Designing a nanobody against the signal recognition particle 19 kDa protein

How can a binder grip a surface that is mostly charged? This largely helical site on the signal recognition particle 19 kDa protein from Methanopyri mixes arginines, lysines and glutamates with a few nonpolar side chains. Covering charged groups strips away their water, a cost that new interactions must repay.

Target sequence: MAETPTVKLKGKDRIVVWPAYFDADRSRSEGRKVPKRLAVRNPRLTELRHIAEKLGLNPKVQRDKRYPKRWWDDKGRLIVDKVESKRKTLLMIAEKLKERRES

Starting nanobody (VHH): QVQLQESGGGLVQAGGSLRLSCAASGRTSWISEMGWFRQAPGKEREFVTAISWSSGSTNYADSVKGRFTISRDNAKNTAYLQMNSLKPEDTAVYYCAGSVGDDDEPNRIYLYWGQGTQVTVSS

Modelled complex:
Amino acid sequence: MAETPTVKLKGKDRIVVWPAYFDADRSRSEGRKVPKRLAVRNPRLTELRHIAEKLGLNPKVQRDKRYPKRWWDDKGRLIVDKVESKRKTLLMIAEKLKERRES
Amino acid sequence: QVQLQESGGGLVQAGGSLRLSCAASGRTSWISEMGWFRQAPGKEREFVTAISWSSGSTNYADSVKGRFTISRDNAKNTAYLQMNSLKPEDTAVYYCAGSVGDDDEPNRIYLYWGQGTQVTVSS
Repeated sequence: MAETPTVKLKGKDRIVVWPAYFDADRSRSEGRKVPKRLAVRNPRLTELRHIAEKLGLNPKVQRDKRYPKRWWDDKGRLIVDKVESKRKTLLMIAEKLKERRES
Repeated sequence: QVQLQESGGGLVQAGGSLRLSCAASGRTSWISEMGWFRQAPGKEREFVTAISWSSGSTNYADSVKGRFTISRDNAKNTAYLQMNSLKPEDTAVYYCAGSVGDDDEPNRIYLYWGQGTQVTVSS
């Protein structure tokens, strides 16, 4: 059935999304979690948050405050609603990220 | 994105044949695998078959091996499902699906789905 999984059974679970998951310059063992053809160079937390908002995933930003002088840059992670599985949710985000970067 | 359009469904007698088509449009270079799933009334959607876009490698559910054949025409961005020796148990809505992934990656995730085409096999 070609259902929209998020619409019918939007999960109660949330997942952690790190920018490194989408980084084309990382191998899978280095933390990339999406196919390289859908990865981008230097993924930014702010663009991921924007995409998650557009997808209706209710993003919340958790910033890393350990290094204030080096954290003026876009450091941290997102917490988003899960769509069926973590892998599927990450692929949905990656698709939109790649589309925006290539448009 | 990627849009998938099925065609070829219909009513057929047991023992007969049907050929389904699935045409992909949009950003078709993102597709790594095309497949078919089916869902009978009151049952969960189940995998039927898939073909790798680059290698042509195929996988079949045990229930259809020897009777169904998946093929592809990369120039037309189209996958085909030839269904032979049809049984009443094959009655379902058949959905074309497309995945994004590297060719050697297990547990492919199907992001793109068609609207479905009804196949009814009468006894």

All structures and outcomes here are computed, not measured. Numbering is sequential along each chain and follows no antibody scheme. Each variant makes replacements in the reference, the best nanobody so far, and is compared with it.

1. How does W30Y, in the binder's CDR1 loop, change affinity for the target? Prediction: It probably leaves it about the same. Neither the Trp30 nor the Tyr30 design has a reliably modelled position on the target, so their contacts cannot be compared. The starting design remains the reference.

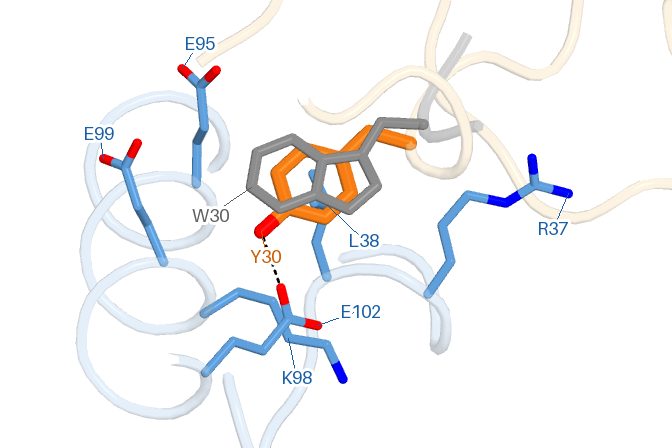
W30Y, with the old side chain gray, the new one orange, and target Arg37, Leu38, Glu95, Lys98, Glu99 and Glu102 blue. The close-ups each come from a single predicted structure, whose polar contacts are dashed; a bond that most other predictions lack is treated as absent in the text.

2. Is complex formation favoured or disfavoured by V100Y, D103Y and Y112K, all in CDR3? Prediction: Disfavoured. The loop gains two aromatic rings, loses another and becomes more positive, but no dependable binding geometry emerges to explain the decline.

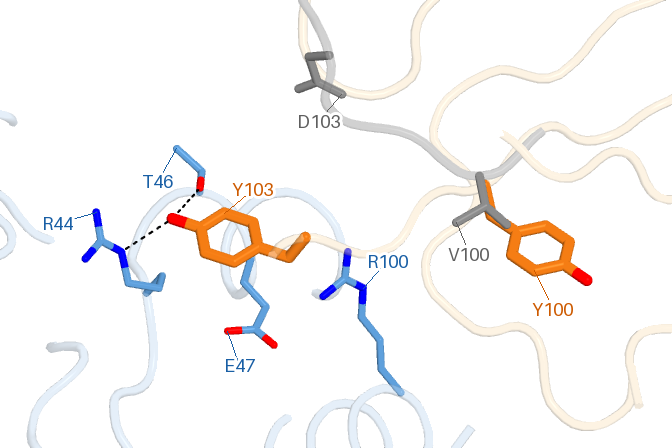
D103Y and V100Y near target Arg44, Thr46, Glu47 and Arg100, with the old binder overlaid on the new pose.

3. Suppose a binder must be at least as good as the reference. Does the R27T variant clear that bar? Prediction: No, it falls short. A long, positive CDR1 side chain becomes short and neutral. Losing charge or reach may matter, although neither design is placed with confidence.

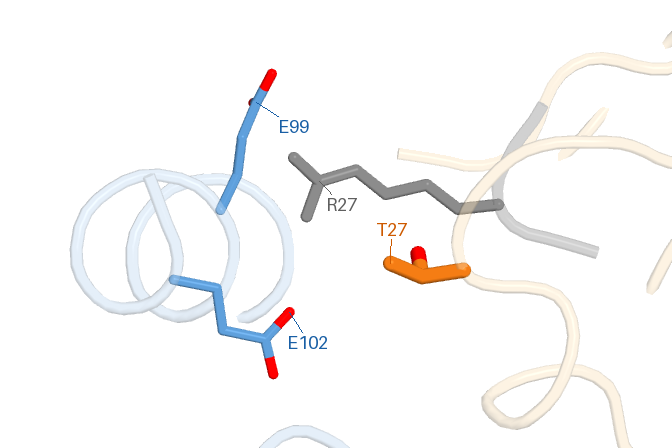
R27T beside target Glu99 and Glu102.

4. In what direction, if any, would R27H, W30K and E105M move binding? Prediction: Downward. CDR1 loses its arginine and its broad indole ring, while CDR3 loses a negative charge. Placement remains uncertain, and the three effects cannot be separated.

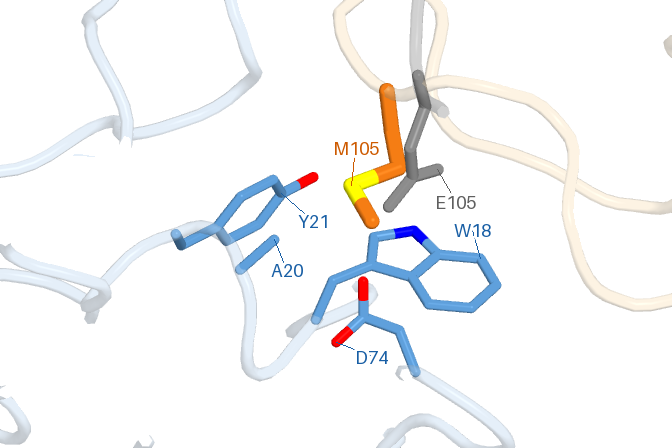
E105M near target Trp18, Ala20, Tyr21 and Asp74, with the old binder overlaid on the new pose.

5. How do R27Y, V100G and D103E change affinity? Prediction: They probably lower it. CDR1 trades a charge for a ring, and CDR3 gains a flexible glycine and a longer acid. There are no trustworthy contacts to show which matters.

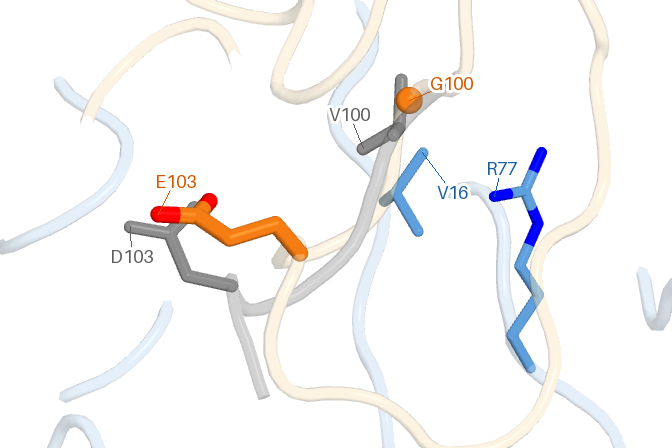
V100G and D103E near target Val16 and Arg77, with the old binder overlaid on the new pose.

6. Do I31Y, D103Y and L111G favour or disfavour complex formation? Prediction: They disfavour it. CDR1 and CDR3 each gain a tyrosine, and CDR3 gives up an acid and a leucine. The modelled complex is again too uncertain to supply a reason.

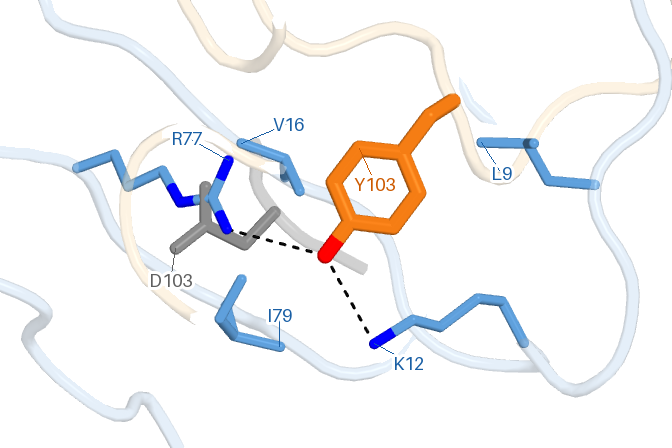
D103Y near target Leu9, Lys12, Val16, Arg77 and Ile79, with the old binder overlaid on the new pose.

7. Does the Y112H variant bind at least as well as the reference? Prediction: Yes, and it far surpasses it. With Tyr112 the nanobody has no settled placement; now it has one, with His112 in CDR3 resting against target Glu95 and hydrogen bonding to it. The smaller ring plausibly presents a donor to the carboxylate at a distance that tyrosine cannot. This variant becomes the reference.

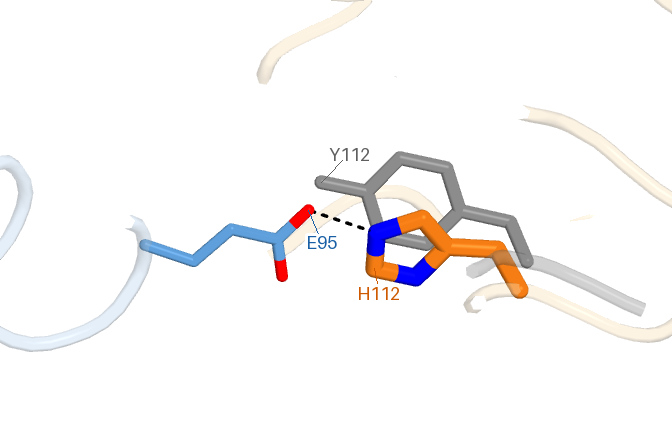
Y112H beside target Glu95.

8. Which way, if any, would S29V, R108P and I109F move binding? Prediction: It stays roughly put. In CDR1, Val29 grazes target Arg37 as serine does. In CDR3, Pro108 brushes target Arg87, whereas Arg108 has no lasting contact, and Phe109 keeps isoleucine's packing against target Arg87, Lys88 and Leu91. Contacts gained and lost nearby may cancel. The replacements are not kept.

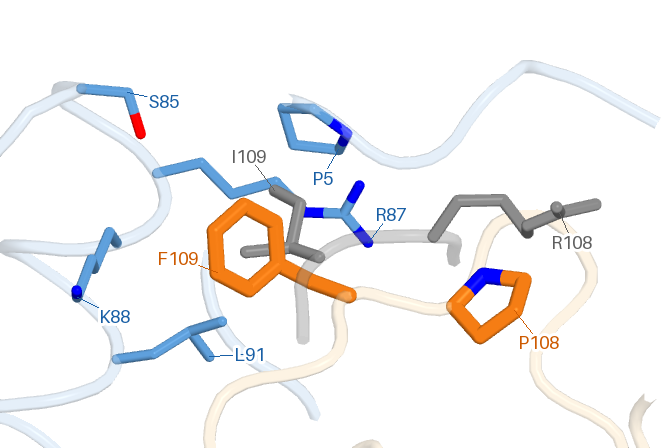
I109F and R108P near target Ser85, Arg87, Lys88 and Leu91.

9. How does R27K change affinity? Prediction: It probably lowers it. Binder Arg27 lies against target Glu99 and Glu102 and forms salt bridges with both, while Lys27 keeps only the bridge to Glu102. Since the charge is unchanged, arginine's broad guanidinium group seems better suited to spanning these acids.

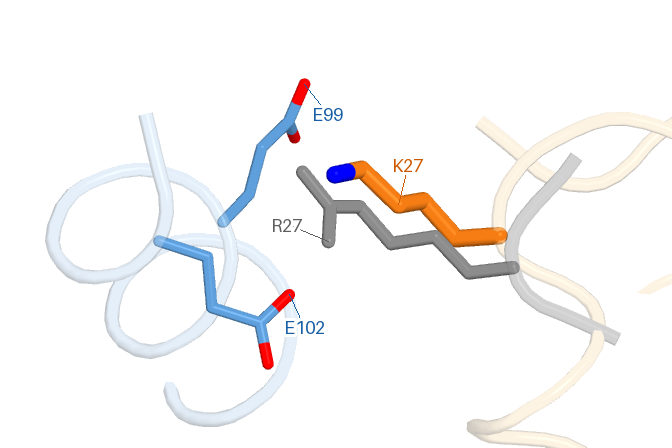
R27K beside target Glu99 and Glu102.

10. Is complex formation favoured or disfavoured by D102Q, D103W and L111N? Prediction: Strongly disfavoured. In the reference's CDR3, Asp102 sits against target Pro35 and Lys36 and hydrogen bonds to the backbone of Lys36 and Arg37. Binder Asp103 forms a salt bridge with target Arg37, and binder Leu111 covers target Lys88, Leu91 and Met92. The variant has no reliable placement, plausibly because it sheds both complementary charge and nonpolar packing.

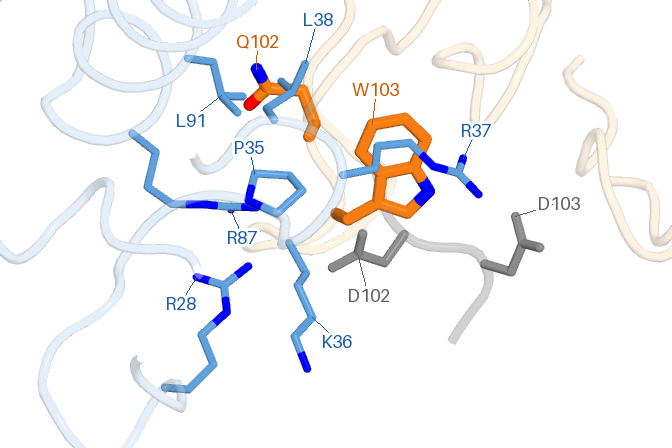
D103W and D102Q near target Arg28, Pro35, Lys36 and Arg37, with the variant overlaid on the earlier design's pose.

11. Does I109F alone give a binder at least as good as the reference? Prediction: Yes, it roughly matches it. Both side chains lie against target Arg87, Lys88 and Leu91. Binder Val100 gains packing with target Leu91 and binder Asn107 a hydrogen bond to target Arg87, but binder Leu111 leaves target Met92. The trade appears even, and the reference stands.

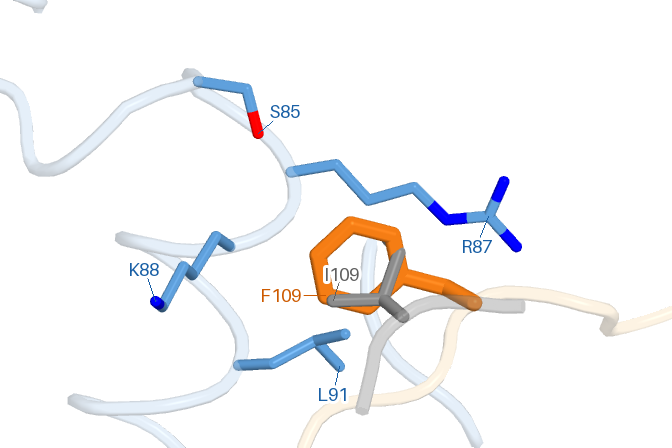
I109F beside target Ser85, Arg87, Lys88 and Leu91.

12. In what direction, if any, would I109L move binding? Prediction: Sharply downward. Leu109 meets the same target residues as Ile109, and nearby contacts shift much as with phenylalanine. Binder Asp102 also loses its packing with target Lys36 and its hydrogen bond to the Arg37 backbone, while gaining a salt bridge to Arg32. Leucine's different branching may fit poorly, but the contacts do not explain so large a drop.

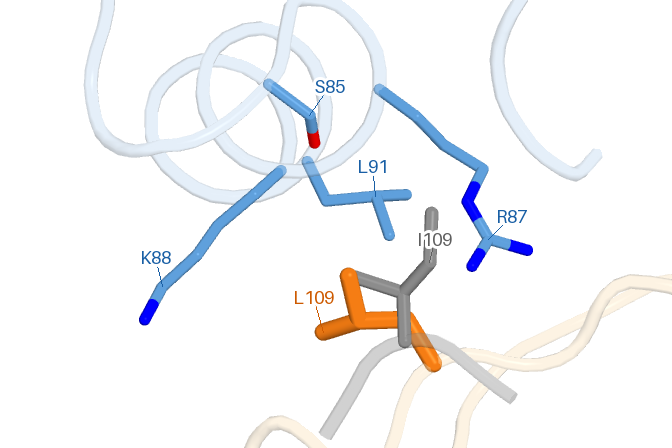
I109L beside target Ser85, Arg87, Lys88 and Leu91.

13. How do R27G, S29K and D102M change affinity? Prediction: They probably lower it greatly. The binder loses the arginine that pairs with target Glu99 and Glu102 and the aspartate that holds the backbone of target Lys36 and Arg37. Its new Lys29 could also repel that Arg37, which serine only skims. No convincing placement remains, and any of these changes may contribute.

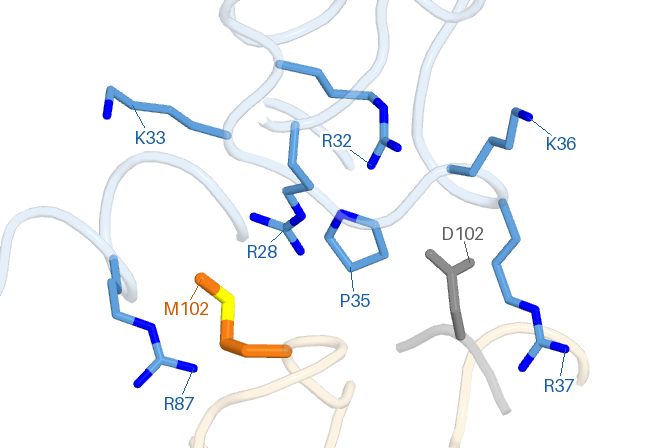
D102M near target Arg28, Arg32, Pro35, Lys36 and Arg37, with the variant overlaid on the earlier design's pose.

14. Is complex formation favoured or disfavoured by S99G, R108P and I109F, all in CDR3? Prediction: Favoured. Neither Ser99 nor Gly99 makes lasting target contact, Pro108 adds only a light touch on target Arg87, and Phe109 keeps isoleucine's partners. Elsewhere, new salt bridges join binder Asp102 to target Arg28 and Arg32, and binder Glu105 to target Arg87. Asp102 gives up its packing with target Lys36 and its bond to the Arg37 backbone, and binder Leu111 leaves target Met92. Glycine and proline may reshape the loop so that its acids reach the arginines. Comparison with variant 8 points toward S99G, but that variant also carries S29V, so the credit stays with the set. All three enter the reference.

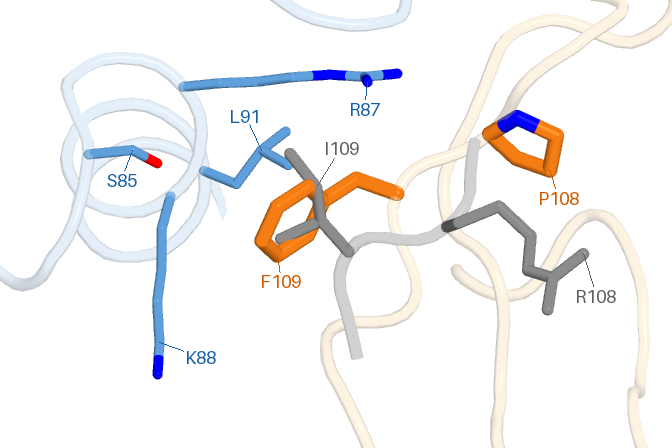
I109F and R108P beside target Ser85, Arg87, Lys88 and Leu91.

15. Does the F109W variant at least equal this reference? Prediction: No, it falls far short. Trp109 lies against target Arg87, Lys88 and Leu91 just as Phe109 does, so the contacts offer no explanation. The larger indole may be awkward to accommodate against the helix.

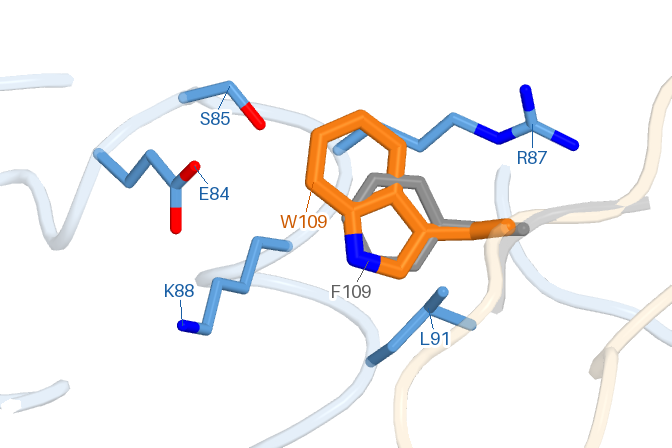
F109W beside target Glu84, Ser85, Arg87, Lys88 and Leu91.

16. Which way, if any, would R27M, V100L and F109H move binding? Prediction: Steeply downward. Met27 loses arginine's packing with target Glu99 and its salt bridge to Glu102, and the more polar His109 loses contact with target Lys88. Leu100 extends valine's contact with target Leu38 to Leu91 and Glu95. Meanwhile, binder Ser29 loses a backbone hydrogen bond to target Arg37, and binder Leu111 parts from target Glu95. Together, the losses apparently outweigh the added packing.

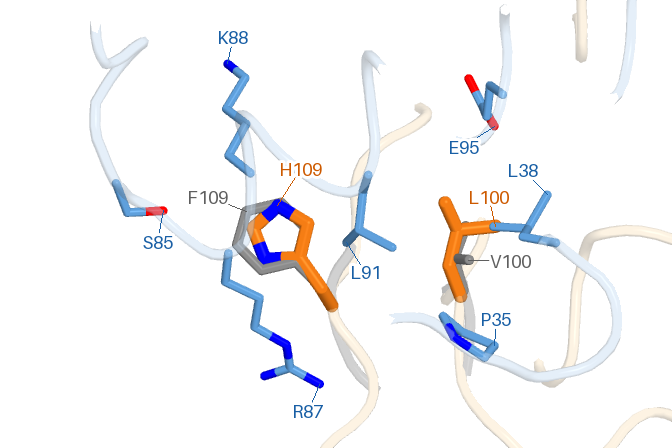
V100L and F109H near target Leu38, Arg87, Lys88, Leu91 and Glu95.

The best design is variant 14, carrying S99G, R108P, I109F and Y112H. It is predicted to bind far better than the start, with moderate confidence in its modelled interface.

Final sequence: QVQLQESGGGLVQAGGSLRLSCAASGRTSWISEMGWFRQAPGKEREFVTAISWSSGSTNYADSVKGRFTISRDNAKNTAYLQMNSLKPEDTAVYYCAGGVGDDDEPNPFYLHWGQGTQVTVSS

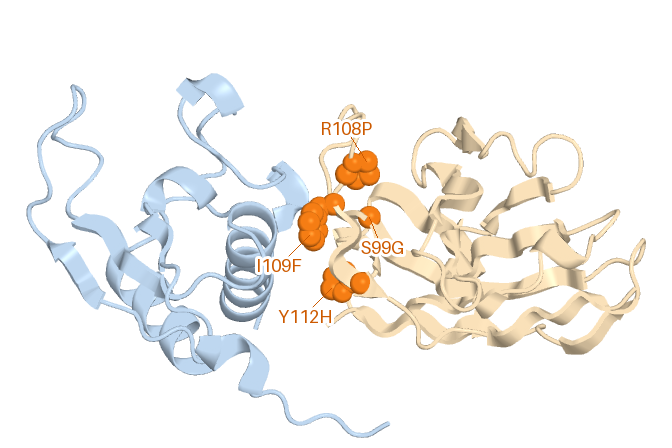
The final complex, with the target pale blue, the binder pale orange and side chains that differ from the start as orange spheres.

What does this target want from a binder? The predictions favour well-placed partners for its glutamates: histidine at binder position 112 for target Glu95, and arginine at 27 for target Glu99 and Glu102. Single replacements support both choices. They also favour acids at binder positions 102, 103 and 105, facing target Arg28, Arg32, Arg37 and Arg87, although that evidence comes from modelled contacts and combined replacements.

Between these charges, binder Trp30 and Val100 cover target Leu38, while binder Phe109 and Leu111 cover target Lys88 and Leu91. Position 109 appears sensitive to shape, accepting isoleucine or phenylalanine. The predictions argue against leucine or tryptophan there, against replacing Arg27 even with lysine, and against combinations that strip CDR3 of its acids.